Substitutions in a nanobody designed against a NusG-like protein

The target was a NusG-like N-terminal domain-containing protein from Flavobacteriales.

Target sequence: MSPKNITASWLVLYVKRQNEKKVQERLEALGITCYLPTITVVRQWSDRKKKLQIPAVSGVVFVQLTPEDKHIVFDVPGVVRYLFMDGAVAQVPHHEIETMQAHLAGKGQIDQTKYQKGAEIFLPAFDATGIISKISAHHFWVQLPDSGLTVCLRAA

Starting nanobody, numbered sequentially along the chain: QVQLVESGGGLVQAGGSLRLSCAASGFTSDRYRMYWYRQAPGKEREWVAAILGSIGYIRYADSVKGRFTISRDNAKNTVYLQMNSLKPEDTAVYYCNVKIQETKLYPYEYWGQGTQVTVSA

The predicted pose of the binder on its target:
Amino acid sequence: MSPKNITASWLVLYVKRQNEKKVQERLEALGITCYLPTITVVRQWSDRKKKLQIPAVSGVVFVQLTPEDKHIVFDVPGVVRYLFMDGAVAQVPHHEIETMQAHLAGKGQIDQTKYQKGAEIFLPAFDATGIISKISAHHFWVQLPDSGLTVCLRAA
Amino acid sequence: QVQLVESGGGLVQAGGSLRLSCAASGFTSDRYRMYWYRQAPGKEREWVAAILGSIGYIRYADSVKGRFTISRDNAKNTVYLQMNSLKPEDTAVYYCNVKIQETKLYPYEYWGQGTQVTVSA
Repeated sequence: MSPKNITASWLVLYVKRQNEKKVQERLEALGITCYLPTITVVRQWSDRKKKLQIPAVSGVVFVQLTPEDKHIVFDVPGVVRYLFMDGAVAQVPHHEIETMQAHLAGKGQIDQTKYQKGAEIFLPAFDATGIISKISAHHFWVQLPDSGLTVCLRAA
Repeated sequence: QVQLVESGGGLVQAGGSLRLSCAASGFTSDRYRMYWYRQAPGKEREWVAAILGSIGYIRYADSVKGRFTISRDNAKNTVYLQMNSLKPEDTAVYYCNVKIQETKLYPYEYWGQGTQVTVSA
């Protein structure tokens, strides 16, 4: 039989906070392709700086599964549920995952001084317009229109 | 090129046993998910058993728990389904299915041709 591509869409898996990495590792051990977006933050400690990896989307791990396999994640401790939209398990197009990966590798930076919460912003790296939902000194969060997900972006 | 070849089907009386084999070739990853499905005439294909990932995590459909055993021989790249206490409702074409991701490329799904299992009353 000829090979068939599995759907390139991603499902959104909510997991217990601070369990994201452990869940990712356990899912990968089951042969499930996962993506856990993280950002590097630098914290000032009294006499030095410390680099930390934190989840870019708290409590979320993306998984690449077909609908018939979606239930197997629940054998993994720390998994809570899928994100649902319009009565069905939400799907994230593969290109949004790729764009998020590129941005978190530092290829896209946004000047936060031009924006405020609630503003629309075009993200060239995502080829999409989103809504800013939160702004901090070093990051801001943009809700993507197609998936409804909020991504953490590095501020200039 | 990935190929899956099922074997071991046949005709058996109720209460009997059969062992299905799925010989896989054309991939080297141990991170695959291997499934057995079955399809009876006029019914939708249904999942039967799975052996998942490098750790070999095993799952069964409720209808076969305690009667069927899935196993894997990594040296032969072969997955087995030992079917005991067979019932007429187990009559179906049994399919081997693998889902794999070799690199950062898109995952692929492969199906075998199927093997007929017929359980007579």

All structures and binding outcomes reported here came from computation, and none was measured.

The first mutant carried R33K in CDR1 and had lower predicted affinity than its parent, the best design so far (here the starting nanobody). R33 had packed against target L30, G31 and I32, hydrogen-bonded to the G31 backbone and formed a salt bridge with target D69. The lysine mutant could not be placed reliably on the target. Lysine keeps the charge, so the site probably also needed the broad guanidinium group of arginine, which can serve several partners at once. R33 was retained.

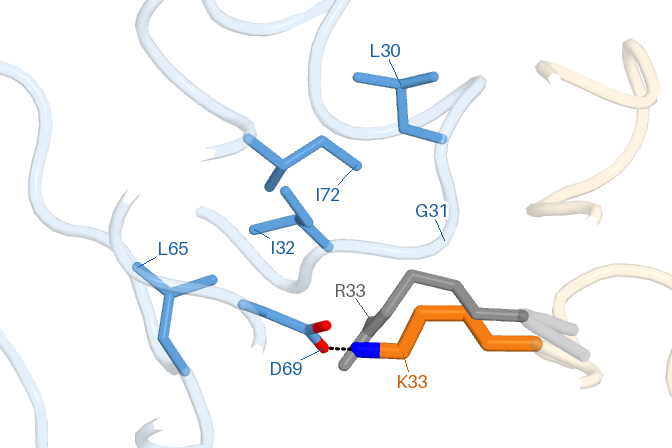
R33K beside target L30, G31, I32 and D69, with the old side chain in gray, the new one in orange and target residues in blue. In every panel, a dashed line is a polar contact in that particular model; the text follows the consensus of the predictions, so the two can differ.

Y57E in CDR2 and K104P in CDR3 were together predicted to be advantageous. Y57 had lain against target L30 and D75 and hydrogen-bonded to D75. E57 kept the L30 contact and formed a salt bridge with target R26, although it also sat near the like charge of D75. K104 had no consistent partner, whereas P104 packed against target H94. The pose shifted: binder R59 gained a hydrogen bond to the target I72 backbone, binder Y108 settled against target I6 and A8, and binder K99 and P107 lost their packing on I6. Either substitution could have contributed, and the double mutant became the parent.

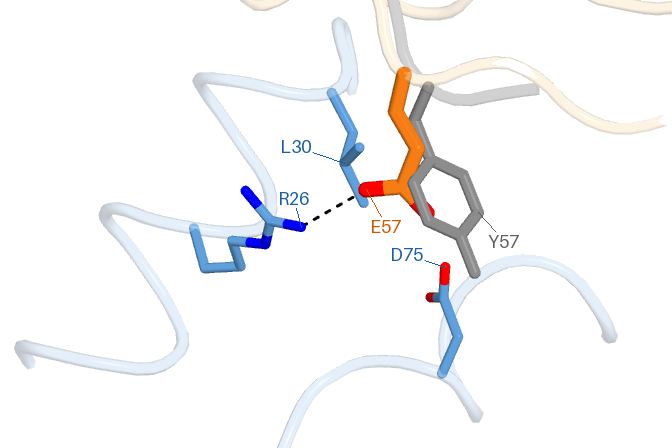
Y57E with target R26, L30 and D75.

With I55P in CDR2, predicted affinity was much lower. I55 had covered A29 and L30 on a target helix, and the mutant had no dependable binding pose. Proline offers less hydrophobic reach and restricts the backbone, so it may have both removed this packing and distorted the loop. The substitution was discarded.

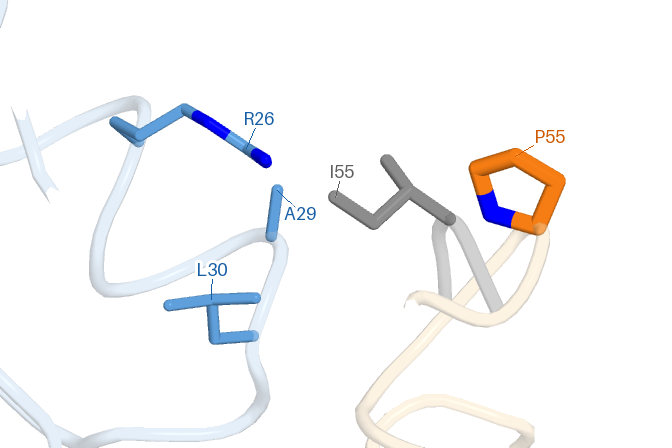
I55P with target R26, A29 and L30.

Y106E in CDR3 was predicted to be tolerated, with affinity about unchanged. In this parent's pose Y106 made no persistent contact with the target, and neither did the glutamate, which probably explained the indifference to size and charge. Binder Y108 lost its packing against target I6 at no evident cost. The parent was kept.

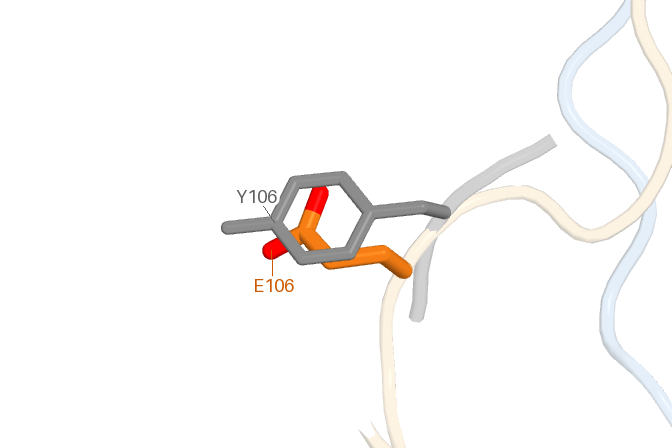
Y106E, with no target residue near enough to be drawn.

The combination of Y35G in CDR1 and R59W in CDR2 was predicted to be severely damaging. Binder Y35 had only grazed target D69 and I72, while R59 had formed a salt bridge with target D75 and a hydrogen bond to the I72 backbone. No reliable pose emerged for the mutant. Tryptophan cannot pair with an acid as arginine does, and glycine may have left a gap or loosened the underlying strand. The two effects could not be separated, and both substitutions were dropped.

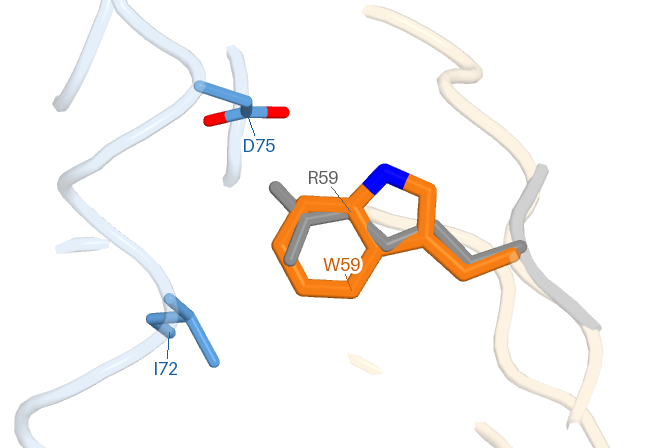
R59W with target I72 and D75, the mutant laid onto the parent's pose.

P104Q in CDR3 lowered predicted affinity. The proline had rested against target H94, but the glutamine found no lasting partner. Like the original lysine, glutamine is long, polar and flexible, so the compact proline ring may have helped through its packing or by holding the loop in shape. P104 stayed in the parent.

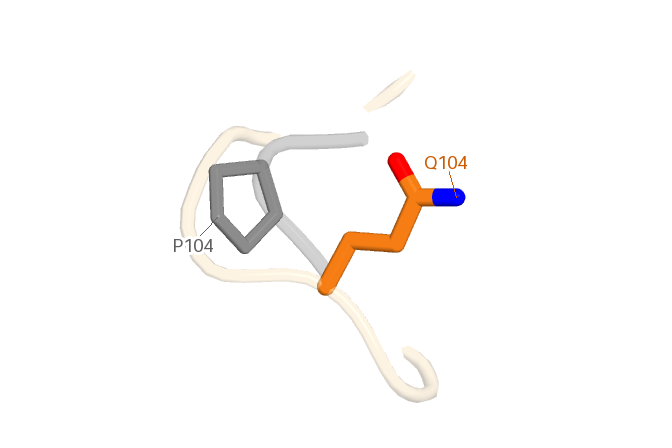
P104Q, with the old binder laid onto the new pose and no target residue near enough to be drawn.

Predicted affinity fell sharply when R59I in CDR2 was paired with P104I in CDR3. The substitutions removed the arginine that bound target D75 and the I72 backbone, along with the proline that met target H94, and the resulting complex could not be modelled with confidence. Isoleucine supplies neither a positive charge nor a backbone-constraining ring. The result was consistent with a need for R59, but replacing P104 alone had already carried a predicted cost, so the loss could not be assigned to one site. Neither change was kept.

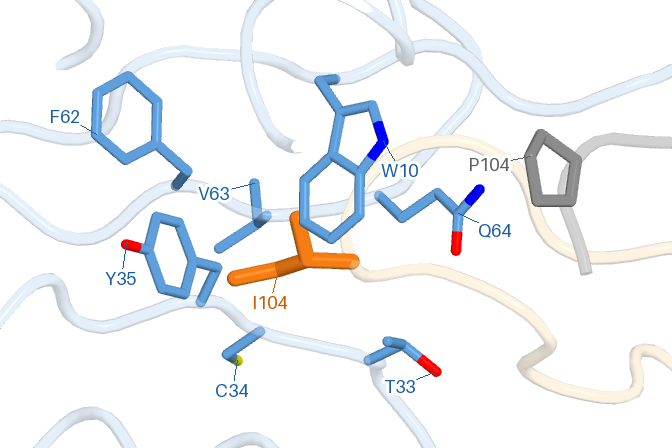
P104I near target W10, T33, Y35 and Q64, the mutant laid onto the parent's pose.

A mutant bearing S54D in CDR2 and Y108R in CDR3 had far lower predicted affinity and was set aside. S54 had made a main-chain hydrogen bond with the backbone of target A29. Y108 had packed against target I6, A8 and T66 and hydrogen-bonded to D69. The mutant's placement was uncertain. An aspartate may have been repelled by backbone carbonyls at the end of the target helix, and arginine may have fitted the aromatic ring's site poorly, but neither was tested alone.

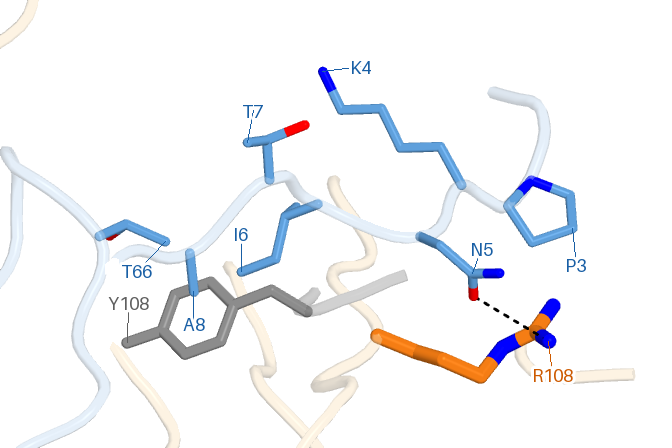
Y108R with target residues P3 through A8 and T66.

G53D in CDR2 was predicted to be highly damaging. G53 had approached the target closely enough for a backbone-to-backbone hydrogen bond with L30, and the aspartate mutant yielded no trustworthy pose. This close approach probably left little room for a side chain, particularly an acid facing backbone carbonyls. The loop may also have required a conformation that glycine adopts most easily. G53 was retained.

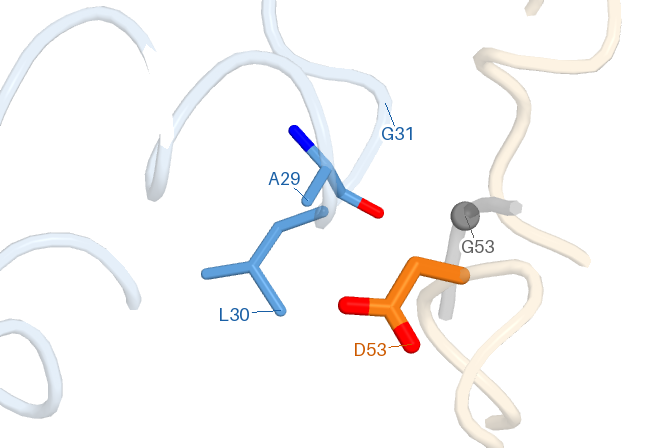
G53D with target A29, L30 and G31.

P107T in CDR3 raised predicted affinity. P107 had only packed against target N5. T107 hydrogen-bonded to target T33 and Q64, and its backbone bonded to Q64 and to the backbone of target T7. Threonine brings a hydroxyl and a backbone NH, both absent from proline, which plausibly suited this polar patch. The pose shifted again: binder Y37, L52 and L105 gained packing against target E68, I72 and W10, respectively, while binder Y108 left target A8 and T66. This mutant became the parent.

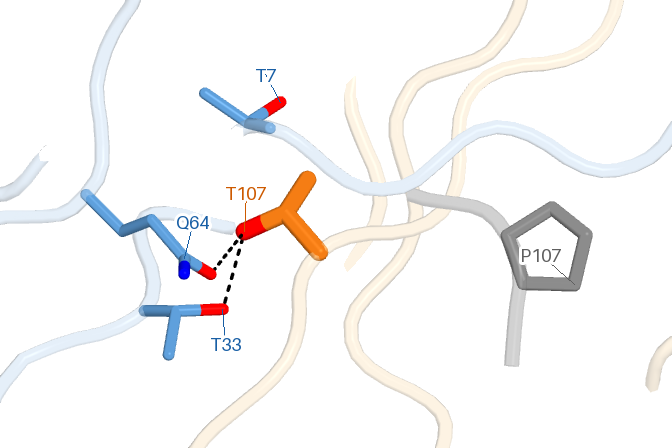
P107T with target T7, T33 and Q64, the old binder laid onto the new pose.

Introducing R31N in CDR1 with S54R in CDR2 was predicted to be advantageous. R31 had packed against target E28 and formed a salt bridge with it, whereas the shorter N31 hydrogen-bonded to the E28 backbone. R54 preserved the serine's main-chain bond with target A29 and added packing against that residue. An exposed salt bridge can be worth little in water, so trading it for a backbone bond and extra packing may have been favorable. The individual contributions were unresolved, and both substitutions were carried into the new parent.

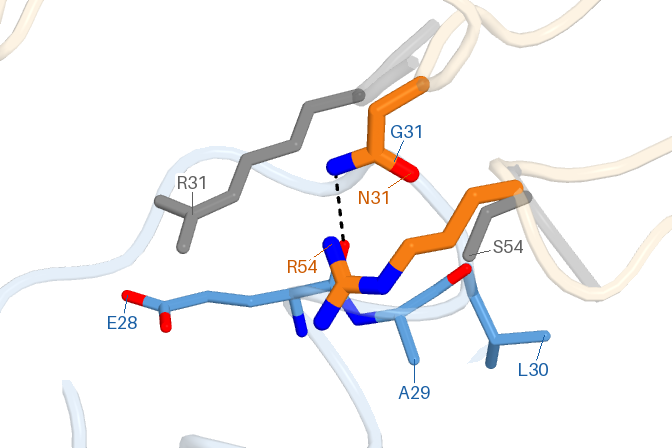
R31N and S54R with target E28, A29, L30 and G31.

R33T in CDR1 combined with Y106E in CDR3 gave much lower predicted affinity. T33 hydrogen-bonded to the target L30 backbone but lost the arginine's packing, its bond to G31 and its salt bridge with D69. In this parent, Y106 packed against target N5 and H94 and hydrogen-bonded to H94 and E98; E106 gave up these contacts and placed a negative charge near E98. Binder Y35 also lost a hydrogen bond to target D69, while binder Y37 gained one and R59 bonded to the target I72 backbone. Both substitutions probably contributed, because the earlier tolerance of Y106E applied to a pose in which that position was not engaged. The parent was unchanged.

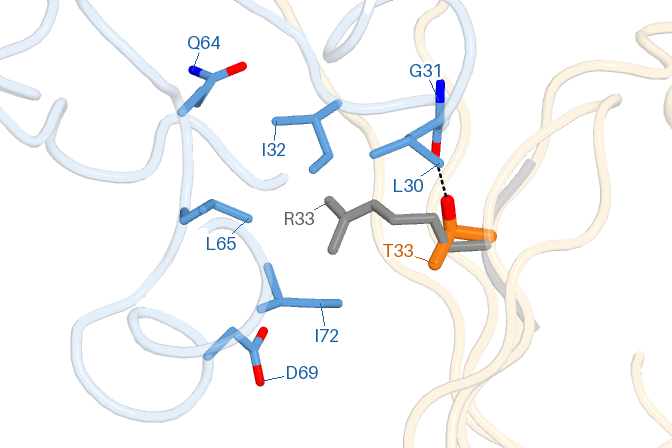
R33T with target L30, G31, I32, D69 and I72.

The conservative CDR2 substitution L52V was predicted to be damaging. L52 had spanned target L30 and I72, whereas valine, shorter by one carbon, only brushed L30. Binder R54 and I55 also lost their packing against target A29, and a new hydrogen bond from binder N31 to the target G31 backbone evidently did not compensate. This hydrophobic patch appeared to require the reach of leucine, which was retained.

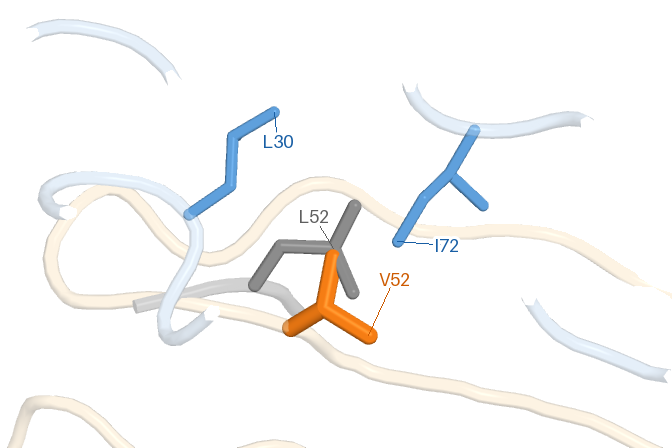
L52V with target L30 and I72.

R54S in CDR2 and Y108N in CDR3 were jointly predicted to be tolerated, with no clear change in affinity. The restored serine kept the main-chain bond with target A29 but lost the arginine's packing. Y108, by then resting only against target N5, gave way to an asparagine that made slight contact with K4 and N5. Binder R59 regained its bond to the target I72 backbone. Unless opposing effects cancelled, neither large side chain was essential in this pose, which hinted that N31 had mattered more than R54 in the earlier gain. The mutant was not adopted.

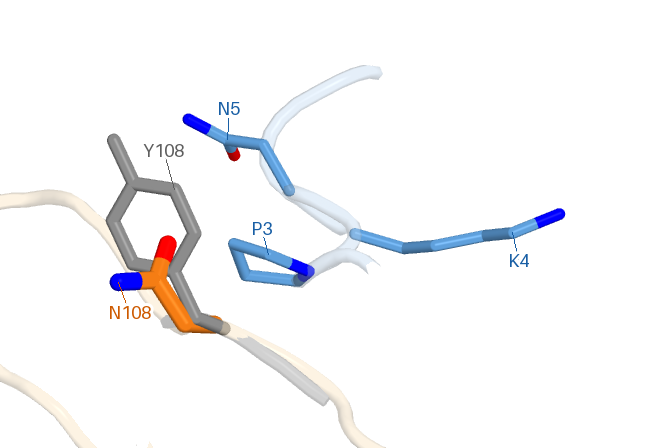
Y108N with target P3, K4 and N5.

I100V in CDR3 left predicted affinity essentially the same. Neither residue held a steady contact with the target, so trimming this side chain probably had little bearing on the interface. Binder R54 lost its packing against target A29, again suggesting that this contact was minor. The parent was kept.

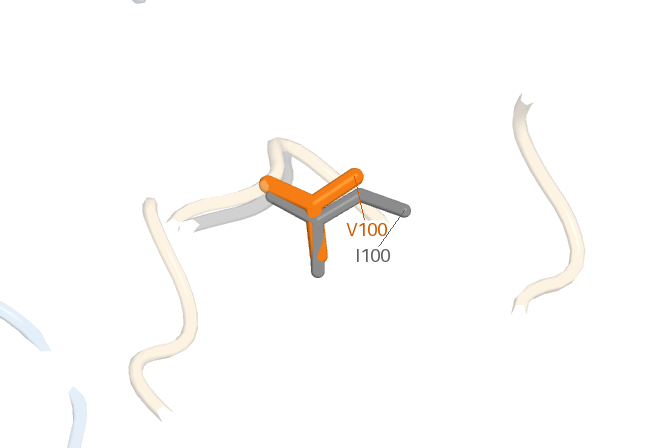
I100V, with no target residue near enough to be drawn.

G53Y in CDR2 together with T107H in CDR3 was predicted to be strongly damaging. G53 had bonded to the target L30 backbone and T107 to target T33 and Q64, and no credible pose was obtained once both were replaced. A tyrosine probably crowded the close backbone approach, in line with the G53D result, while histidine may have been too bulky to reproduce the threonine's hydrogen bonds. Their shares of the loss were unknown, and neither was adopted.

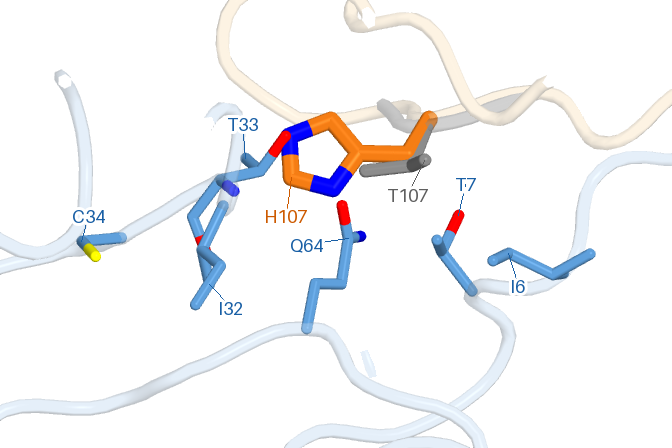
T107H near target T7, T33 and Q64, the mutant laid onto the parent's pose.

The best design overall carried R31N, S54R, Y57E, K104P and P107T. Its predicted affinity was much higher than that of the starting nanobody, and its interface was modelled with moderate confidence.

Final nanobody sequence: QVQLVESGGGLVQAGGSLRLSCAASGFTSDNYRMYWYRQAPGKEREWVAAILGRIGEIRYADSVKGRFTISRDNAKNTVYLQMNSLKPEDTAVYYCNVKIQETPLYTYEYWGQGTQVTVSA

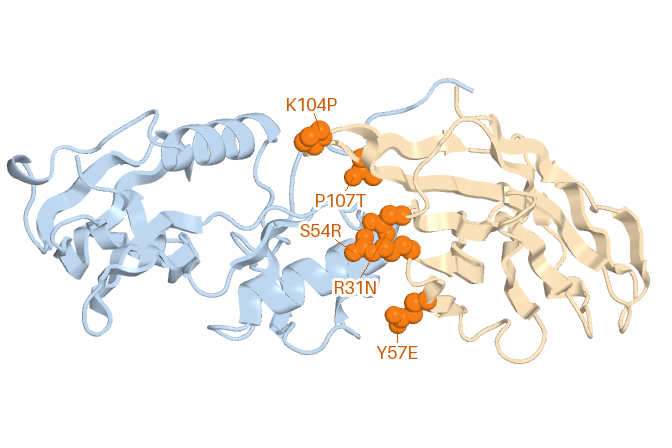
The final complex, with the target in pale blue, the binder in pale orange and side chains that differ from the start as orange spheres.

Overall, the predictions favored a binder that fitted closely around target residues E28 to I32. This called for glycine at binder position 53, backbone hydrogen bonds from positions 53 and 54, and hydrophobic side chains with enough reach, L52 and I55, over target A29, L30 and I72. Arginine was preferred at position 33, where it linked the target G31 backbone to D69, an acid also engaged by binder Y35 and K99. Binder R59 and E57 complemented target D75 and R26, framework R45 paired with target E68, and N31 bonded to the target E28 backbone, although none of these was tested alone. In CDR3, the predictions favored a small hydrogen-bonding residue, T107, beside target T33 and Q64, with L105 against target W10 and Y106 at target H94 and E98. Proline was preferred at position 104 in the pose where it was tested, though it made no steady contact in the final complex.

The predictions argued against adding a side chain at binder position 53, placing proline at 55, shortening L52 or replacing R33, even with lysine. Less directly, they disfavored removing the charge at 59 or putting an acid at 106 once it faced target E98. Positions 54, 100 and 108 accepted smaller side chains in the final pose, but such tolerance could change when the pose shifted.